User: The target is a thioesterase domain-containing protein from Rhodobacterales, possibly just one domain of it, and the binder is a 73-residue minibinder.

Target sequence: MPDPIYADGPEDFLTLDEVLNISGLDYIRKMAAGEVPSPTVQKLMAYKITQVEEGRVELRGTPAHPQTNGYGGIHGGWYAMVLDTAMTCAVITGLKKGQTQTTLEFKVNLIRAIKPGTEVIAIGTLDHIGRSTGVARGEIRGAQDGRLYATGTTTCFVMTPGS

Starting binder: NPLLAFVRYFIQYAIQRLDDDDDDDDLILKAAKRMLSQLEAQGDDGDDPEYRSAISQLRYIIDFLERRRRRRH

A model of the two together, with the target as the first chain:
Amino acid sequence: MPDPIYADGPEDFLTLDEVLNISGLDYIRKMAAGEVPSPTVQKLMAYKITQVEEGRVELRGTPAHPQTNGYGGIHGGWYAMVLDTAMTCAVITGLKKGQTQTTLEFKVNLIRAIKPGTEVIAIGTLDHIGRSTGVARGEIRGAQDGRLYATGTTTCFVMTPGS
Amino acid sequence: NPLLAFVRYFIQYAIQRLDDDDDDDDLILKAAKRMLSQLEAQGDDGDDPEYRSAISQLRYIIDFLERRRRRRH
Repeated sequence: MPDPIYADGPEDFLTLDEVLNISGLDYIRKMAAGEVPSPTVQKLMAYKITQVEEGRVELRGTPAHPQTNGYGGIHGGWYAMVLDTAMTCAVITGLKKGQTQTTLEFKVNLIRAIKPGTEVIAIGTLDHIGRSTGVARGEIRGAQDGRLYATGTTTCFVMTPGS
Repeated sequence: NPLLAFVRYFIQYAIQRLDDDDDDDDLILKAAKRMLSQLEAQGDDGDDPEYRSAISQLRYIIDFLERRRRRRH
């Protein structure tokens, strides 16, 4: 998979009209393939999309010193950022043309500390796309050992056009 | 302004749903409050009439849905 490209500002992303004219799956696949920009926070936080299927998105990251808290552990915010991306992208892959979404809330359960320098895999899985709701779950596991580090859930507001 | 464009699209969707008293009111209310907060934080550097209109319409939607929720109980 090619490396991501990143926006210099909001105007580098697809416009709302352009986003509404493709499926959410196509949009996430283009992002993962470097055909449209990825949010720059993904570069800053050292994770990227590595697999894209309808209803399932895989991210990989190796958080290190720049992502540590004041005690040398990986900051809880890193877990949250990665899970939010994985789960939100999973919802987006379930959107049809003319649909878009925004996150209303998500929850993260921190289970095990990631040792800095450990490659982990975050998987977002779509549970439900309704008329106004997208629901997904996520987990972070060690890339080598499958050890569970965190779980999460999200609720997104989905806008479905009239006719 | 991408945020304003998204908010205006949301407003069109939400207004259509005000006539249809359904289970999505709480979701729409939550989304409207978040969008109002985001738009207010962005501010109106250009004195844009569409920005002021969007603020007013979000407040109307919020007020309408909160009143409808109270009548249900």

Where is the site?

Reply: It centers on the target's strands at Thr100 to Glu105 and Phe157 to Met159, bordered by loop residues such as Arg131 and Ser132 and by helical Leu16 and Leu20. The binder meets it with two helices and their connecting loop. All structures and binding effects here are inferred by computation, not observed.

User: In the binder, first-helix Phe10 packs on target Phe157 and Met159, and loop Asp22 forms a salt bridge with target Arg131. With p.Phe10Leu and p.Asp22Tyr, does it hold on any differently?

Reply: Yes, its predicted hold weakens, and no reliable pose emerges. Lost aromatic packing or the lost charge pair could be responsible. Neither substitution is kept.

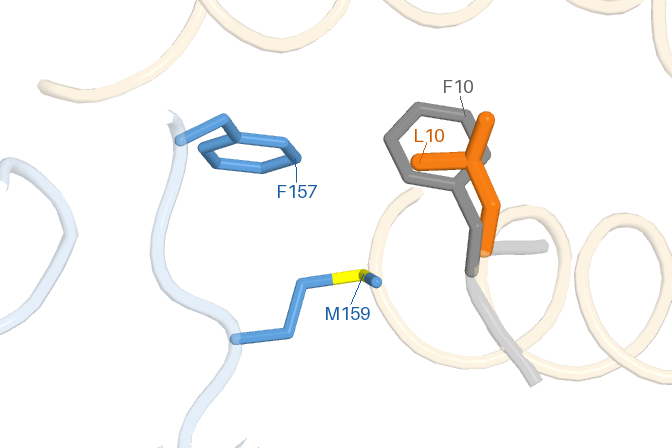
The p.Phe10Leu substitution beside target Phe157 and Met159, with the old side chain gray, the new one orange and target residues blue. Each close-up shows one of several predicted models, with close polar atoms joined by dashes; only those that persist from model to model count as bonds in the text.

User: Binder Arg17, in the first helix, hydrogen-bonds to target Ser132 near the like-charged Arg131. Binder Leu27, in the second, packs on target Leu104 and Phe157. Might p.Arg17Val with p.Leu27Trp bind more poorly?

Reply: Yes, poorer binding is expected, and the binder cannot be placed with confidence. Valine's side chain cannot hydrogen-bond and tryptophan may be too bulky, but this mutant cannot separate the two.

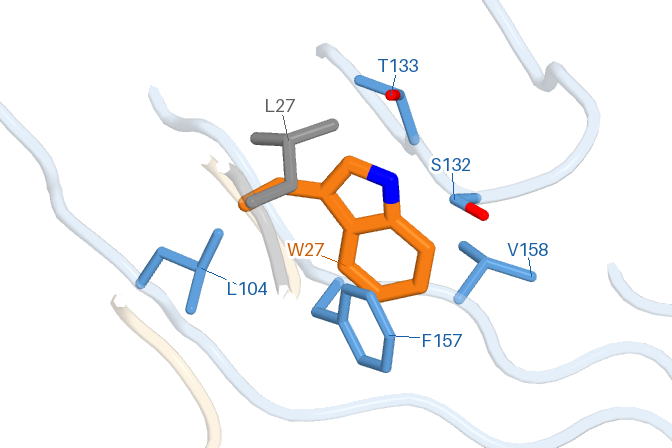
The p.Leu27Trp substitution, overlaid on the earlier design's pose, near target Leu104 and Phe157.

User: Binder Tyr9, in the first helix, packs on target Leu16, Leu20, Thr100 and Met159 and hydrogen-bonds to the Gly98 backbone. Is binding preserved with p.Tyr9Thr?

Reply: Yes, predicted binding is essentially preserved. Threonine touches target Leu16, Met159 and Pro161, while binder Phe6 picks up target Leu16, perhaps compensating for the missing ring. The starting design stays.

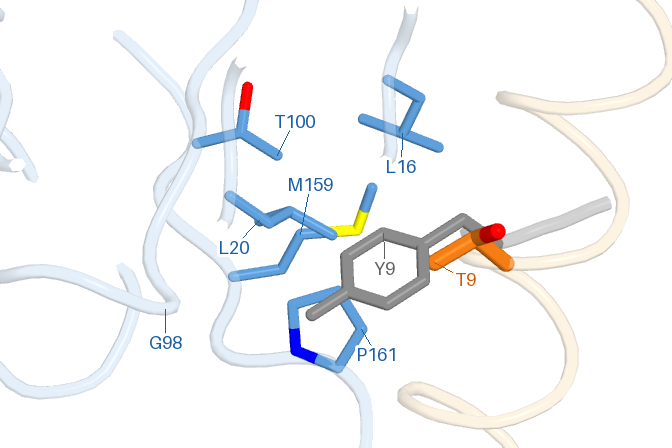
The p.Tyr9Thr substitution among target Leu16, Leu20, Thr100, Met159 and Pro161.

User: Further along that helix, Tyr13 hydrogen-bonds to target Ser132 and packs on Phe157, Met159 and Thr160, while binder Gln16 has no lasting contact. Do p.Tyr13Asp and p.Gln16Glu together change the hold?

Reply: Yes, it is predicted to hold on better, making this the best design so far. Asp13 packs on target Met159 and Pro161 and hydrogen-bonds to the Thr160 backbone. Glu16 packs on target Pro161 and bonds to the Gly162 backbone. Carboxylates accept hydrogen bonds well, so the pair may anchor this loop, though neither earns the credit alone.

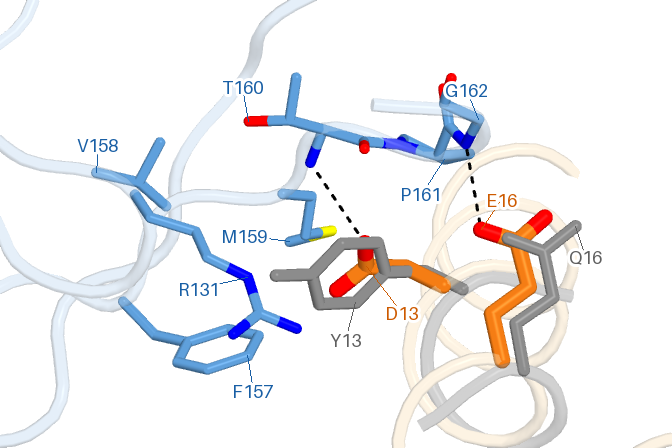
The p.Tyr13Asp and p.Gln16Glu substitutions along target Met159, Thr160, Pro161 and Gly162.

User: Binder Arg17, still near target Arg131 and bonded to Ser132, now also packs on Phe157 and bonds to the Val158 backbone. Might p.Arg17Lys bind more poorly?

Reply: No, it is expected to bind better, and it is carried forward. Lysine keeps those hydrogen bonds, packs on target Arg131 and bonds to its backbone. It is still positive, but its compact tip probably sits more comfortably beside that arginine.

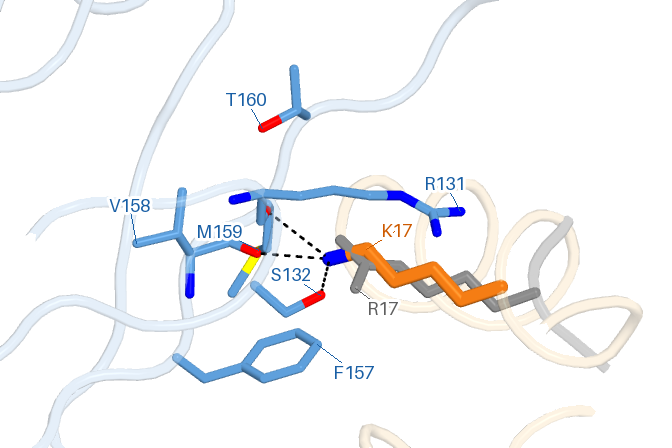
The p.Arg17Lys substitution near target Arg131, Ser132 and Val158.

User: In the binder's second helix, Leu27 packs on target Leu104 and Phe157, and Arg34 hydrogen-bonds to the backbone of target Thr103 and Leu104. Does binding survive p.Leu27Pro with p.Arg34Phe?

Reply: It is reduced in the prediction. Pro27 touches target Thr133 and Phe157, while Phe34 finds no stable partner. Proline may strain the helix, and phenylalanine's ring cannot replace the hydrogen bonds; either could matter.

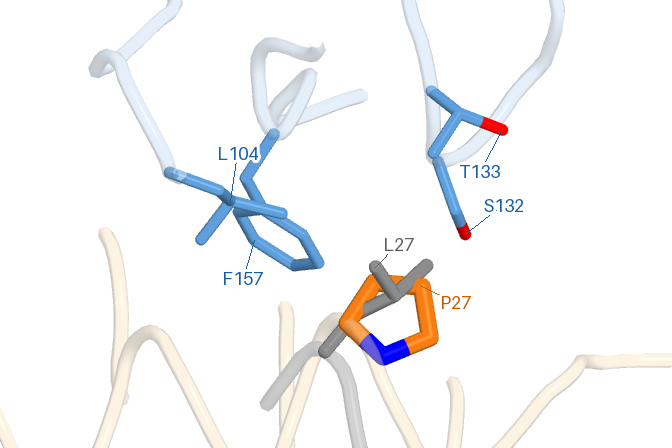
The p.Leu27Pro substitution near target Leu104, Thr133 and Phe157.

User: Binder Lys17 bonds to target Ser132 and the backbone of Arg131 and Val158. If we swap in p.Lys17Val, is the hold any different?

Reply: Yes, the predicted hold is far weaker. Valine only grazes target Arg131, and binder Asp20 loses its salt bridge to that residue, although binder Asp13 gains one. A short, nonpolar side chain presumably cannot replace lysine's hydrogen bonds, so lysine stays.

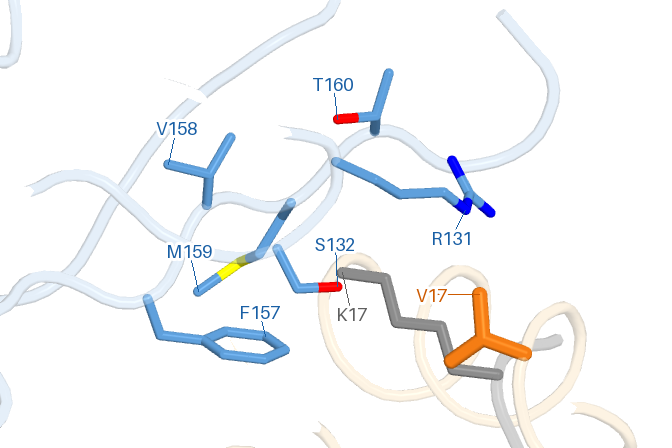
The p.Lys17Val substitution near target Arg131, Ser132 and Val158.

User: Back at binder Leu27, against target Leu104 and Phe157, might p.Leu27Tyr bind more poorly?

Reply: No, computed binding is similar. Tyrosine keeps both contacts and adds target Thr133, so there seems to be room for a ring but no clear reward. Leucine stays.

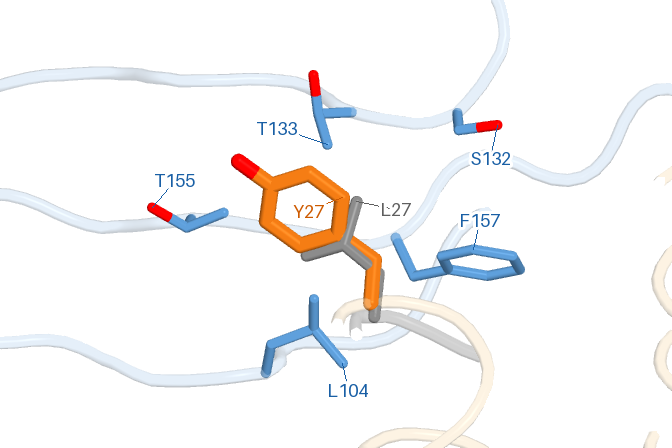
The p.Leu27Tyr substitution beside target Leu104, Thr133 and Phe157.

User: Binder Gln12, in the first helix, packs on target Pro161, and the binder's terminal His73 has no consistent contact. Is binding preserved with p.Gln12Glu and p.His73Asn?

Reply: Yes, essentially, in the model. Glu12 still rests on target Pro161 and Asn73 stays unengaged, so the new charge apparently finds little to do. Neither is adopted.

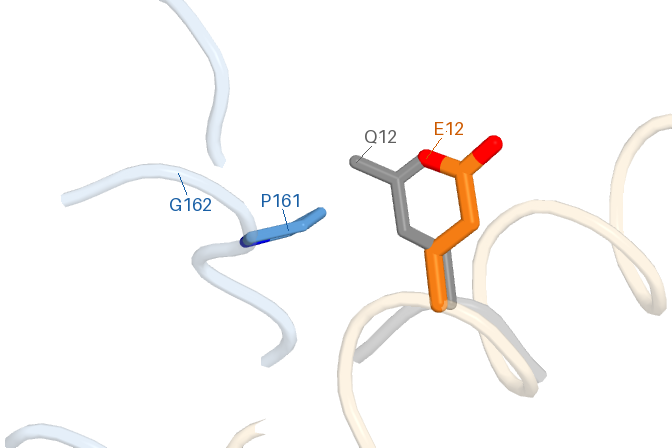
The p.Gln12Glu substitution beside target Pro161 and Gly162.

User: Binder Asp20, in the first helix, forms a salt bridge with target Arg131. Does p.Asp20Thr alter the hold?

Reply: Yes, the predicted hold improves, and this becomes the best design so far. Threonine hardly reaches target Arg131, but binder Asp21 takes over the salt bridge. That may be a better pairing, though the contacts alone do not explain the gain.

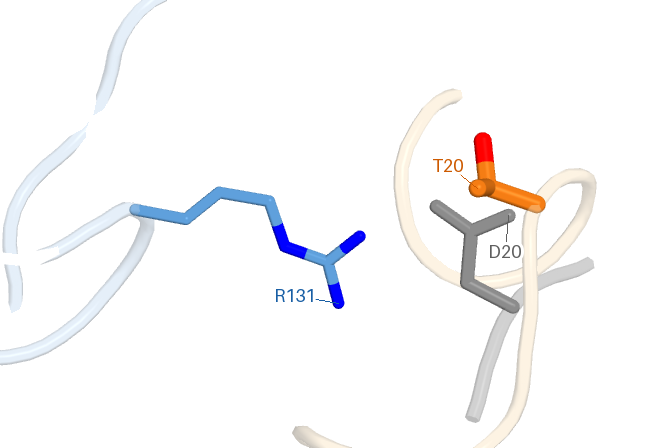
The p.Asp20Thr substitution near target Arg131.

User: Binder Lys17 still bonds to target Ser132 and the Arg131 and Val158 backbone. Might the reversion p.Lys17Arg bind more poorly?

Reply: Yes, much poorer binding is expected. Arginine makes the same hydrogen bonds and packs on target Phe157, but brings its positive group close to Arg131. Binder Ala31 also loses target Phe157. Repulsion and extra bulk are plausible causes, consistent with the earlier preference for lysine.

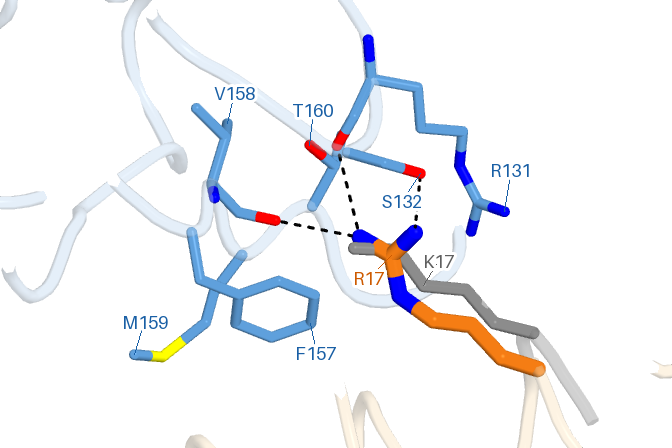
The p.Lys17Arg substitution near target Arg131, Ser132, Phe157 and Val158.

User: Binder Gln12 lies against target Pro161. Is binding preserved with p.Gln12Lys?

Reply: Yes, predicted binding is about the same. Lysine packs on that proline as glutamine and glutamate do, suggesting that the side chain's stem matters more than its charge. Glutamine stays.

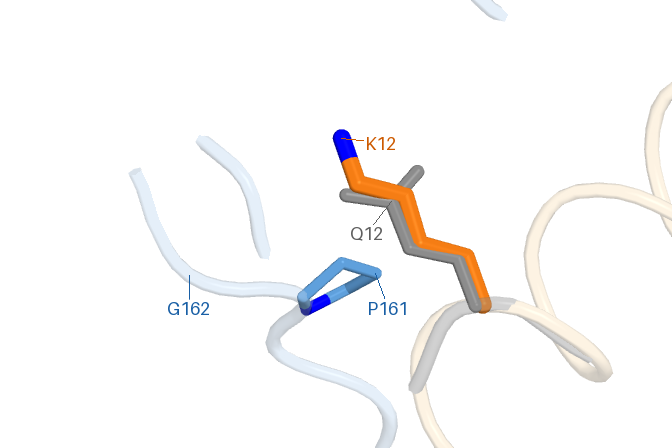
The p.Gln12Lys substitution beside target Pro161 and Gly162.

User: Binder Thr20 just brushes target Arg131. With p.Thr20Glu, does the binder hold on differently?

Reply: Not really; the modelled hold is as before, and threonine stays. Glutamate forms a salt bridge with target Arg131, so a bridge from this position seems neither necessary nor harmful in itself.

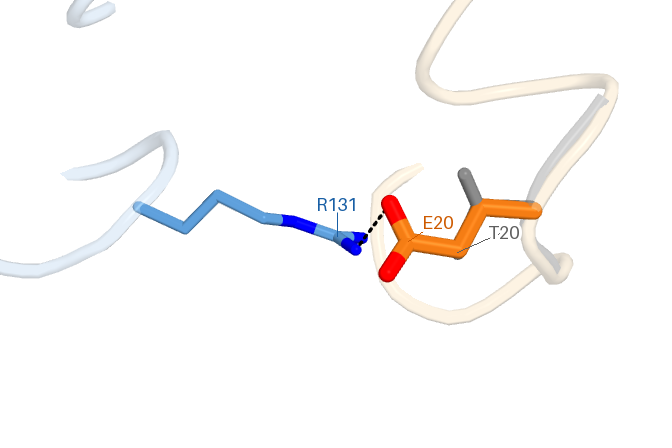
The p.Thr20Glu substitution near target Arg131.

User: Binder Lys30, in the second helix, packs on target Leu104 and forms a salt bridge with Glu105. Might p.Lys30Arg bind more poorly?

Reply: No, binding is expected to be similar. Arginine keeps both interactions, so either long, positive side chain seems to serve. Lysine remains.

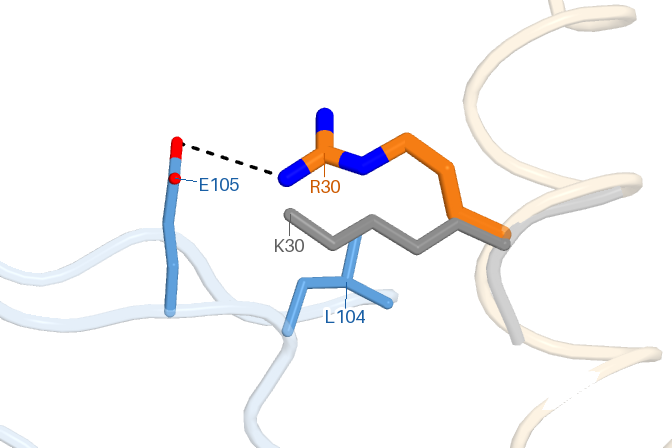
The p.Lys30Arg substitution beside target Leu104 and Glu105.

User: Binder Phe6, early in the first helix, packs on target Thr102 and Met159. Is binding preserved with p.Phe6Val?

Reply: Yes, essentially, according to the prediction. Valine touches target Leu16 instead, as does binder Ala5, and binder Met35 reaches target Met159. Neighbors may make up for the smaller side chain, but the substitution is not kept.

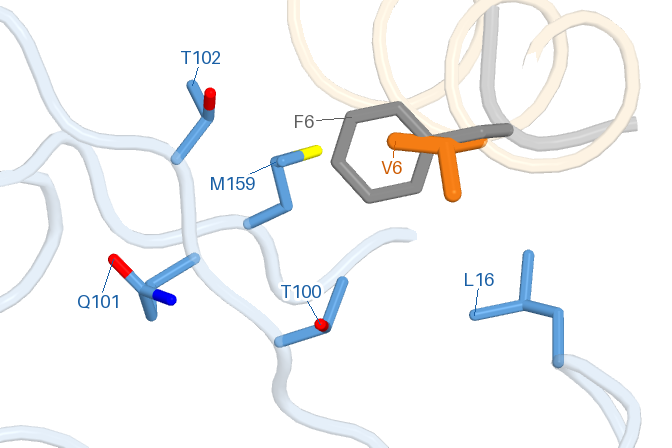
The p.Phe6Val substitution near target Leu16, Thr102 and Met159.

User: Binder Ile28, in the second helix, packs on target Phe157. Does swapping in p.Ile28Gln change the hold?

Reply: Yes, it is predicted to weaken greatly. Glutamine still touches target Phe157, but binder Asp21 and Asp24 lose their salt bridges to target Arg131, while binder Thr20 gains a hydrogen bond to it. A polar amide probably suits the aromatic surface poorly and may unsettle the nearby binder loop. Isoleucine stays.

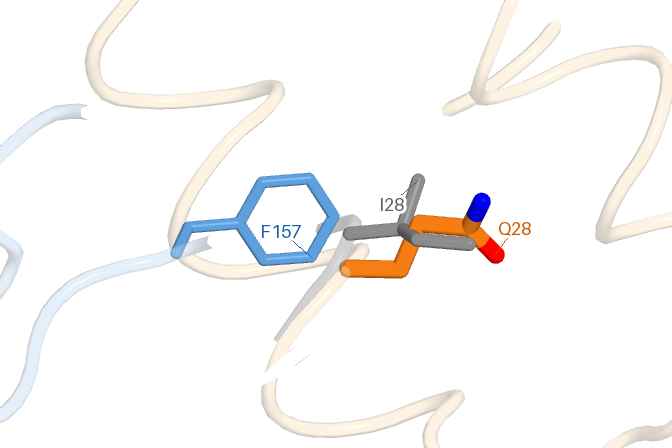
The p.Ile28Gln substitution against target Phe157.

User: A turn later, binder Ala31 also packs on target Phe157. Might p.Ala31Ile bind more poorly?

Reply: No, predicted binding is similar. Isoleucine adds target Thr102 and Leu104, but binder Met35 loses Thr102, so the changes may cancel. Alanine is retained.

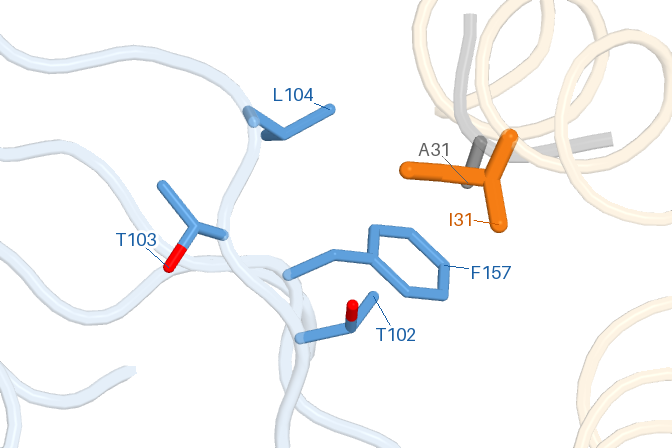
The p.Ala31Ile substitution among target Thr102, Leu104 and Phe157.

User: Binder Gln12 packs on target Pro161, and binder Arg34 hydrogen-bonds to the target's Thr103 backbone. Is binding preserved with p.Gln12Lys and p.Arg34Lys together?

Reply: It is predicted to be preserved and improved, so both are kept. Lys12 still packs on target Pro161, while Lys34 keeps the backbone bond and adds one to target Thr102. Since p.Gln12Lys alone made little difference, Lys34 is the likelier source, perhaps because its smaller tip fits this strand better.

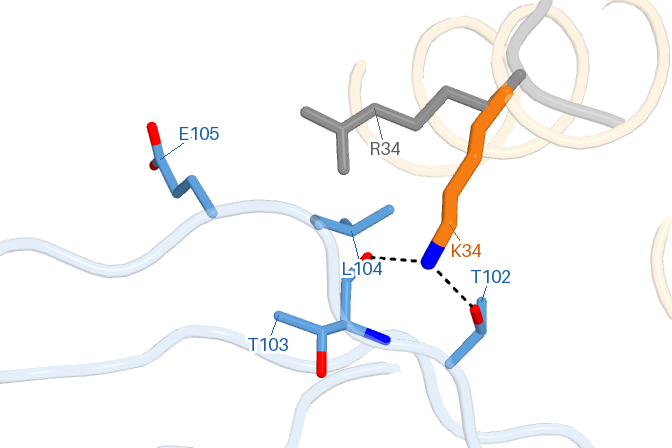
The p.Arg34Lys substitution beside target Thr102 and Thr103.

User: Which design is best overall?

Reply: That mutant, which carries p.Gln12Lys, p.Tyr13Asp, p.Gln16Glu, p.Arg17Lys, p.Asp20Thr and p.Arg34Lys. It is predicted to bind far better than the start, with a confidently modelled interface.

Final binder: NPLLAFVRYFIKDAIEKLDTDDDDDDLILKAAKKMLSQLEAQGDDGDDPEYRSAISQLRYIIDFLERRRRRRH

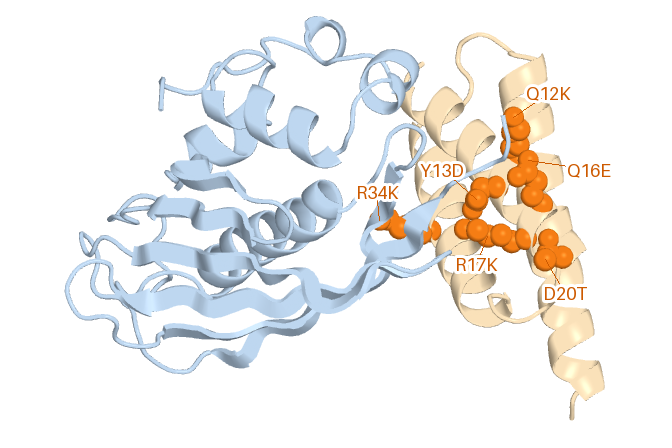
The whole final complex, with the target pale blue, the binder pale orange and side chains that differ from the start as orange spheres.

User: What does this target want from a binder?

Reply: The predictions favor hydrophobic cover over target Phe157 and Met159, supplied by binder Phe10, Leu27, Ile28 and Ala31, with Ile28 especially sensitive. Around it, they favor lysine at binder position 17 for target Ser132 and the Val158 backbone, the Asp13 and Glu16 pair for the target's Thr160 to Gly162 loop, and lysine at 34 for target Thr102 and Thr103. Binder Asp21 and Asp24 pair with target Arg131, and either lysine or arginine at 30 pairs with target Glu105. Binder positions 6, 9, 12 and 31 tolerate the alternatives tried, and 20 does better with threonine or glutamate than with aspartate.

The predictions argue against arginine or valine at 17 and glutamine at 28. They also disfavor Leu10 with Tyr22, and Pro27 with Phe34, though only as pairs. Extra contacts alone do not reliably improve predicted binding.